A minibinder for shikimate dehydrogenase, one mutation at a time

The starting design was a 92-residue minibinder that rested a strand, a helix and its C-terminal loop against shikimate dehydrogenase (NADP(+)) from Pseudomonadota. Every structure and outcome here reflects a computed view of the interface, with nothing measured at the bench.

Target sequence: MHNHSTVNYAVLGNPIQHSKSPQIHTLFSEQTGIALEYQAIEVPINEFASYVKLFSSQGGKGLNITVPFKEDAYSLCTTLTDRAELSGSVNTLRFDNGMNIYGDTTDGQGLLNDLVANHNIRLEDKSILILGAGGTVKSILERLLEQKTKEIIIVNRTISRAKDLEKKFGKKNCVRAYSYNDLPNHSFDIIINGTSLSLSAEIPPISKTNINENTFCYDLMYSDKETAFTKWAIENGALKATDGLGMLVEQAAESFMFWHGTKPDTMPIIKALRDSNT

Starting binder: MIKPEEGDRTVFEAPAEDNPNATNEFVLDFKDGIAAVSMYFYDKDGKLLFVLYFRMSYESFDELFGSVPDEDLHRALRDRLLEDGEDSFGFQ

Here is the predicted structure of the unmutated complex.
Amino acid sequence: MHNHSTVNYAVLGNPIQHSKSPQIHTLFSEQTGIALEYQAIEVPINEFASYVKLFSSQGGKGLNITVPFKEDAYSLCTTLTDRAELSGSVNTLRFDNGMNIYGDTTDGQGLLNDLVANHNIRLEDKSILILGAGGTVKSILERLLEQKTKEIIIVNRTISRAKDLEKKFGKKNCVRAYSYNDLPNHSFDIIINGTSLSLSAEIPPISKTNINENTFCYDLMYSDKETAFTKWAIENGALKATDGLGMLVEQAAESFMFWHGTKPDTMPIIKALRDSNT
Amino acid sequence: MIKPEEGDRTVFEAPAEDNPNATNEFVLDFKDGIAAVSMYFYDKDGKLLFVLYFRMSYESFDELFGSVPDEDLHRALRDRLLEDGEDSFGFQ
Repeated sequence: MHNHSTVNYAVLGNPIQHSKSPQIHTLFSEQTGIALEYQAIEVPINEFASYVKLFSSQGGKGLNITVPFKEDAYSLCTTLTDRAELSGSVNTLRFDNGMNIYGDTTDGQGLLNDLVANHNIRLEDKSILILGAGGTVKSILERLLEQKTKEIIIVNRTISRAKDLEKKFGKKNCVRAYSYNDLPNHSFDIIINGTSLSLSAEIPPISKTNINENTFCYDLMYSDKETAFTKWAIENGALKATDGLGMLVEQAAESFMFWHGTKPDTMPIIKALRDSNT
Repeated sequence: MIKPEEGDRTVFEAPAEDNPNATNEFVLDFKDGIAAVSMYFYDKDGKLLFVLYFRMSYESFDELFGSVPDEDLHRALRDRLLEDGEDSFGFQ
């Protein structure tokens, strides 16, 4: 009979081999003194629900959930935080010793923490341009809407996806959807790239007129150095441009707090990840 | 022209647009009224670099891709995935 170490925490996805979450949570454990074992586990597409149940039954305490399972995780939860219920997406699960599966979504809060605490950006009364209308944009939008921004414009190649988000959120907030061809020809305070175009060294088809010397640009993707979007932003006069590595660490810290009741200090971890990539 | 038929799974490869020595593998899986589409991006050495993924109804899939000739399908899927897809590596 094999003697298996019980893994108390994991991230589930498919594929999962490039996940930084095990490294990040190991660093949180070292910083806080809270012992944990955290692995990345690839789960077959059709076996997600059964794997979660198995993990819990074997003494698992918490999971992170990534693509393609975030909606499946939402459906499994017996209790959801308000933000998870509104988003329809779950990236964090907590198990008690009973039948309860508690779900949360930390992506939106992770972005906010990086913008506000790490980059000292005030979102109140700011104009925000969001590029893309995919699941990543959906996961962050609700927290941004609570920040009393002046406006949020969502631009997407296929306008119907951006219009769906406008319909869902626009009645009580200044959310408007455009195609790139119809995008207003003025600058924004904050531009968030929510597309995956940087993975192929491309940028969304916006104009340098959308940027001025006070514009802060944020790519939700991240890279060892610069992304194509952050490079383009700086070359065209943005005040500052950064990628999503800070958001990655901050969303993980929110999960850690959800499990353990203590939020790690994220800046040393962000710095460590940046330095290891150089 | 591809049509979403319940239970079908289609896998094919195409050269990457941005790197002629690399390939994209596309997986289209039609089950329970959901078209699940994935693009696996491999470098020249066969290392998986990233995956982009989306789901939609059969009706939405047919609206977006039902008129696309087979020889153009990989480009249409790639463009949609880069704009609207989820990256399995971005937030984990």

The binder's fourth strand lay across the target's Pro15, Val67, Pro68, Ser196 and Leu199. Its second helix met the target around Asn156 to Arg161 and Ser196 to Glu202. In the final loop, binder Phe91 sat against the target's Thr136, Leu220 and Met247. Each step made a mutation in the best design so far, called the reference, and was judged against it.

The first step, Arg78Tyr, was predicted to bind worse. Arg78, in the binder's second helix, had formed a salt bridge with the target's Glu202, and the tyrosine variant could not be placed reliably on the target. A neutral ring cannot replace a charge pair, which may explain the loss. The starting design remained the reference.

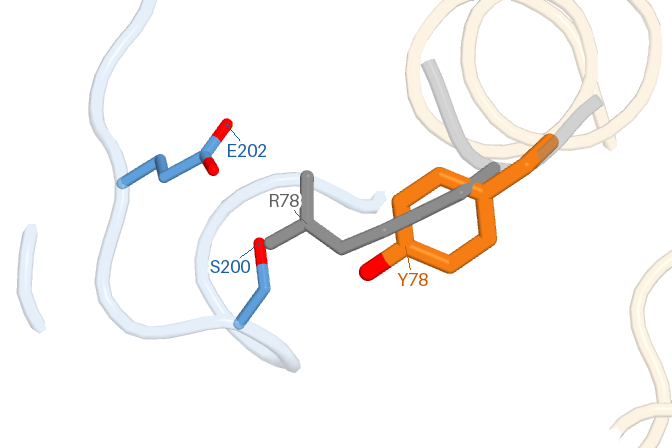
Arg78Tyr near the target's Ser200 and Glu202, with the old side chain in gray, the new one in orange and target residues in blue. Here and below, any dashes link polar atoms that lie close in one sampled model; the text counts only contacts that most of the models share.

Phe89Leu, in the binder's final loop, left predicted binding about the same. Phenylalanine had touched the target's Pro15 and His18 while its backbone hydrogen-bonded to target Tyr222. Leucine let go of Pro15 but kept the rest, suggesting that the ring was dispensable. The mutation was not carried forward.

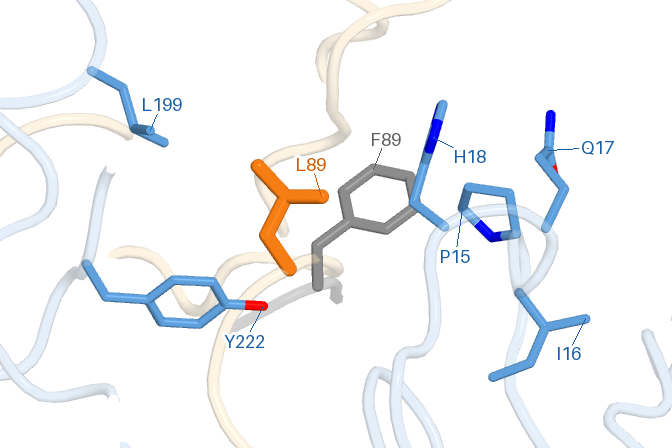
Phe89Leu beside the target's Pro15, His18 and Tyr222.

At the same position, Phe89Tyr was predicted to be harmless, with no advantage. Tyrosine rested against the target's His18 and Tyr222, without the Pro15 contact or the backbone hydrogen bond. Contact with His18 was what all three side chains shared, and Phe89 stayed.

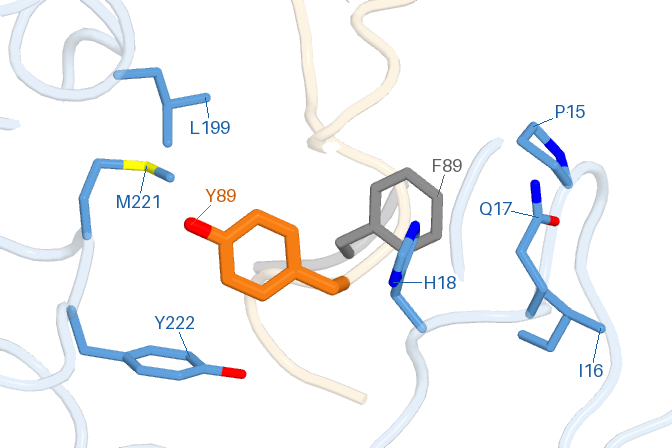
Phe89Tyr with the target's Pro15, His18, Met221 and Tyr222.

Next came Glu83Phe in the second helix, and predicted binding improved. Glutamate had lain against the target's Asn156 and Arg157, hydrogen-bonding to the backbone of the latter. Phenylalanine stayed against Arg157 and also reached the target's Tyr180, Leu197 and Pro205, a largely nonpolar group that plausibly suited a ring. Elsewhere, binder Asp79 gained a salt bridge with target Arg157, while binder Glu86 lost touch with target Val67. This variant became the reference.

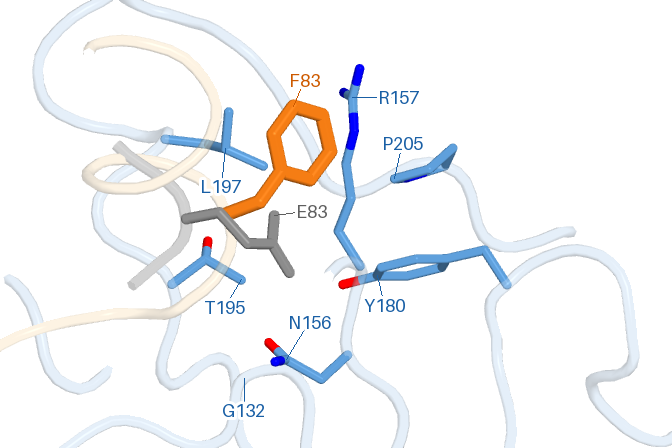
Glu83Phe among the target's Asn156, Arg157, Tyr180, Leu197 and Pro205.

Leu82Asn, one position earlier, was predicted to bind far worse. Leucine had nestled against the target's Ser196 and Leu197, with a hydrogen bond joining its backbone to that of Ser196. The asparagine variant had no trustworthy docked arrangement, so its contacts could not be read. A shorter, polar side chain may have removed the packing that supported the backbone pairing. Leu82 was retained.

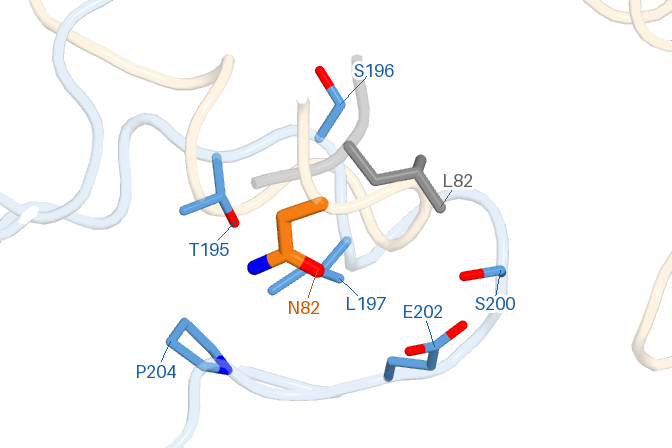
Leu82Asn laid onto the earlier design's pose, near the target's Ser196, Leu197 and Ser200.

With Asp87Val, in the final loop, predicted binding was essentially unchanged. Aspartate had sat close to another negative charge, the target's Glu71. Valine instead touched the target's Leu199 and Met221, and binder Glu86 picked up contacts with target Val67 and Gly135. These changes looked favorable, so the contacts did not explain the flat result. The reference stood.

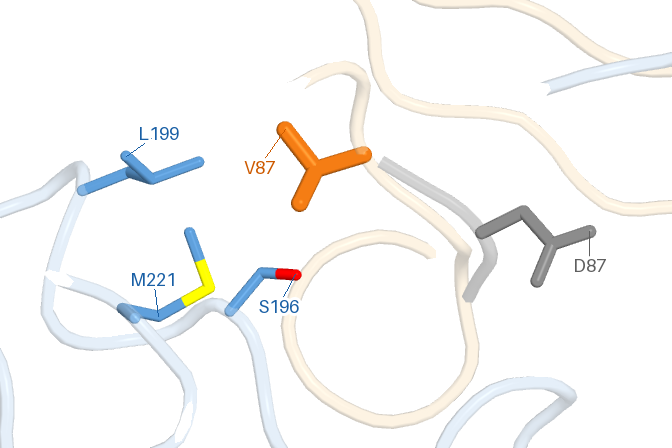
Asp87Val, with the old binder laid onto the new pose, beside the target's Ser196, Leu199 and Met221.

Phe54Asp, on the binder's fourth strand, was predicted to be helpful. Phenylalanine had made no consistent contact with the target, whereas aspartate formed a salt bridge with the target's Arg161. Giving that positive charge a partner was the likely benefit, though other contacts shifted too. Binder Arg55 met target Glu71, and binder Glu86 gained contact with target Val67 and a salt bridge to target Lys70. Binder Leu48 lost a backbone hydrogen bond to target His18. Asp54 joined Phe83 in the reference.

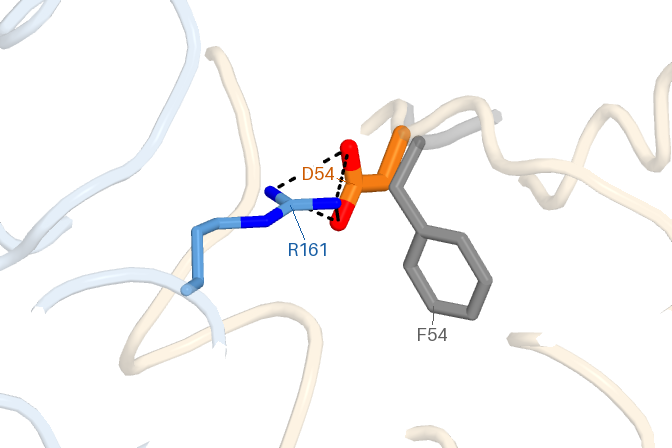
Phe54Asp next to the target's Arg161.

Back in the loop, Asp87Pro was predicted to bind better. In the current reference, aspartate touched the target's Leu199 and Met221, while proline touched only Met221, so direct contacts offered little explanation. Proline restricts the backbone and may have steadied the loop in a way valine had not, although valine was tried in an earlier reference. Binder Leu82 gained a backbone-to-backbone hydrogen bond with target Leu197, and binder Asp84 settled against target Arg161. Binder Arg80 exchanged one like-charged target neighbor, Arg161, for another, Arg157. Pro87 was carried forward.

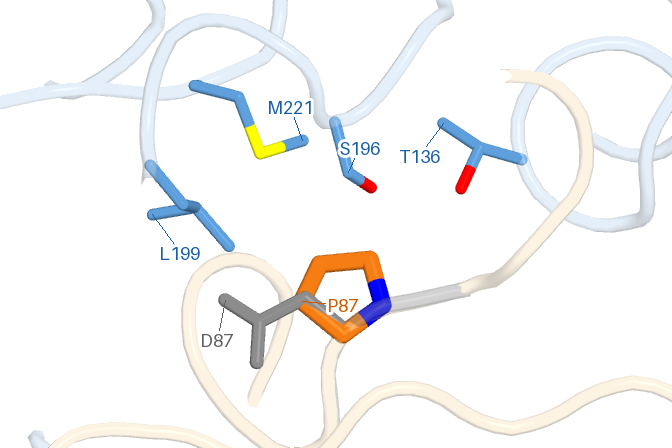
Asp87Pro with the target's Thr136, Ser196, Leu199 and Met221.

Phe83Glu restored the original helix residue and made little difference to predicted binding. Glutamate gave up the target's Tyr180, Leu197 and Pro205 and resumed its old contacts with Asn156 and Arg157. Meanwhile, binder Asp84 traded a hydrogen bond to target Thr158 for bonds to the backbone of target Ala133 and Gly134, and binder Arg80 no longer sat near target Arg157. Those shifts may have offset the lost packing, so the ring's earlier advantage seemed to depend on its surroundings. The reference kept Phe83.

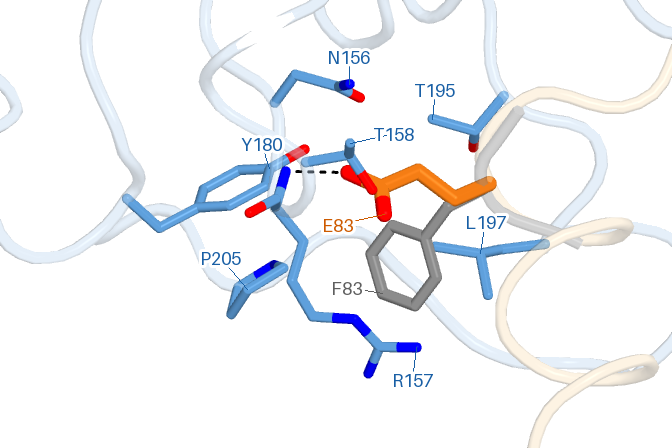
Phe83Glu among the target's Asn156, Arg157, Tyr180, Leu197 and Pro205.

At the binder's last residue, Gln92Ser was predicted to be neither helpful nor harmful. Glutamine had touched the target's Thr66 and hydrogen-bonded to its Gln251, with a backbone hydrogen bond to its Ser19. Serine lost Thr66, kept the Gln251 bond and moved the backbone bond to target Ser21. Binder Phe91 also lost a backbone hydrogen bond to Gln251. A small polar residue apparently sufficed, but Gln92 stayed.

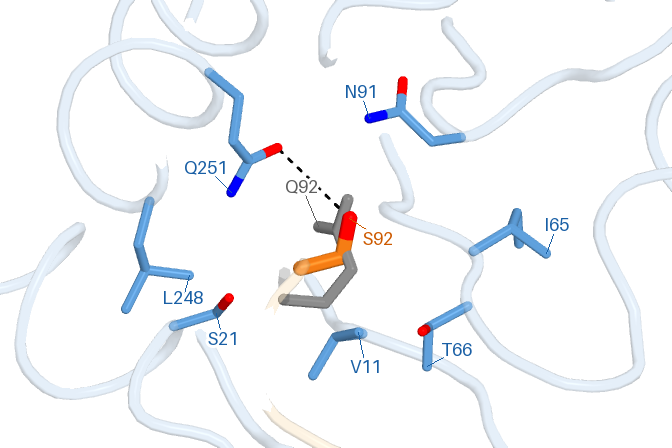
Gln92Ser near the target's Ser21, Thr66 and Gln251.

Arg80Phe, in the second helix, improved predicted binding. Arginine had hydrogen-bonded to the target's Thr158 but brought its positive charge close to target Arg157. Phenylalanine lay against target Arg161 instead. Aromatic rings often pack well on arginine, so replacing repulsion with packing probably helped. Binder Asp84 also settled onto target Gly134 and bonded to the backbone there and at Ala133, giving up its Thr158 bond and its packing against Arg161. The variant became the new reference.

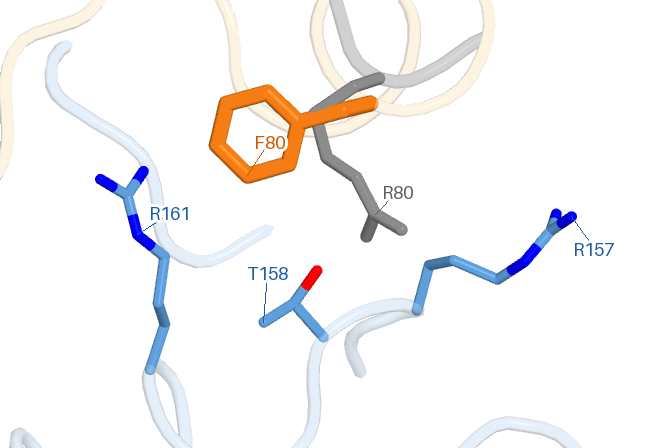
Arg80Phe beside the target's Arg157, Thr158 and Arg161.

Predicted binding held steady with Gln92Asn. In this reference, the terminal glutamine touched the target's Val11, Asn64 and Thr66 and made hydrogen bonds with its Ser19, Lys20, Ser21 and Gln251. The shorter asparagine kept only the Ser19, Thr66 and Gln251 interactions. As with serine, glutamine's extra reach seemed to add little, and the reference was left alone.

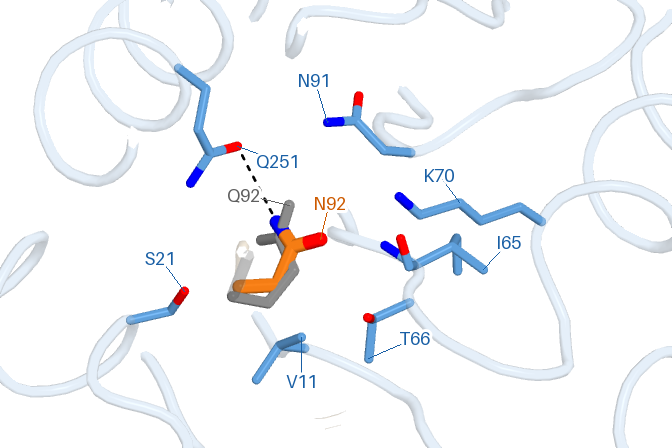
Gln92Asn with the target's Val11, Ser21, Thr66 and Gln251.

Leu64Phe, in the binder's first helix, was predicted to bind about as well as the reference. Leucine had only grazed the target's Thr158, while phenylalanine rested on both Thr158 and Arg161. Binder Phe80 also reached Thr158, but binder Gln92 lost its backbone pairing with target Lys20. The added packing brought no evident net benefit, and Leu64 remained.

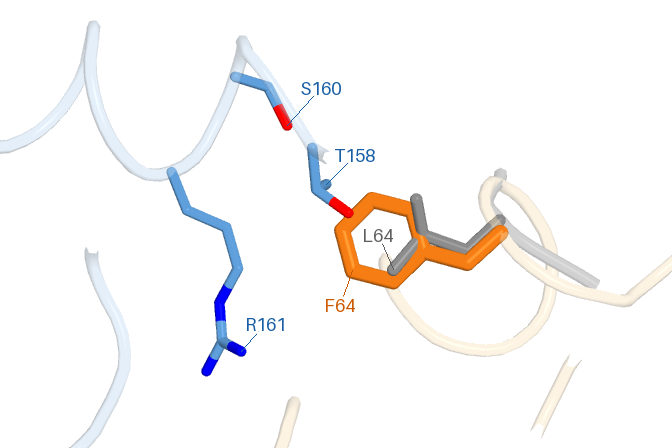
Leu64Phe near the target's Thr158, Ser160 and Arg161.

Asp54Tyr, on the fourth strand, reduced predicted binding. Tyrosine still touched the target's Arg161 but could not form aspartate's salt bridge. Binder Leu82 lost its backbone bond with target Leu197, and binder Asp84 lost its bonds to target Ala133 and Gly134. A new salt bridge from binder Arg55 to target Asp72 and contact between binder Pro87 and target Leu199 did not make up the difference. Aspartate had now outranked two aromatic residues here, suggesting that charge mattered more than bulk, and it was kept.

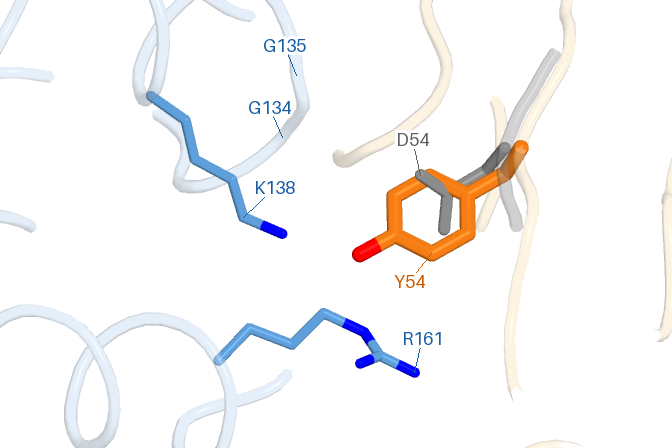
Asp54Tyr with the target's Gly134, Gly135, Lys138 and Arg161.

The best design of the series carried Phe54Asp + Arg80Phe + Glu83Phe + Asp87Pro. It was predicted to bind far better than the start, and its interface was modelled with confidence.

Final binder: MIKPEEGDRTVFEAPAEDNPNATNEFVLDFKDGIAAVSMYFYDKDGKLLFVLYDRMSYESFDELFGSVPDEDLHRALRDFLLFDGEPSFGFQ

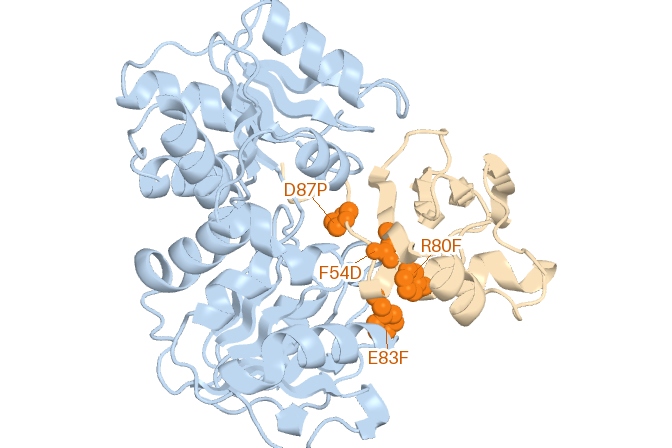
The whole final complex, with the target in pale blue, the binder in pale orange and the side chains that differ from the start as orange spheres.

Against this target, the predictions favored a binder that complemented the positive patch at the target's Arg157 and Arg161. Binder Asp54, Asp79 and Asp84 formed salt bridges there, and phenylalanine did better than arginine at binder position 80. Along the target's Ser196 to Glu202, they favored a nonpolar leucine at binder position 82 and a positive arginine at 78. Proline was preferred at 87, while phenylalanine at 83 beat glutamate in one setting and tied with it in another.

The end of the binder was more tolerant, accepting leucine or tyrosine at 89 and shorter polar residues at 92, each of which still bonded to target Gln251. Binder Phe91 and strand residues 50 to 53 supplied packing but were never varied, and extra bulk at 64 added nothing clear. The predictions argued against an aromatic ring in place of the charge at binder position 54 or 78, against arginine at 80, and most strongly against polar asparagine in place of Leu82.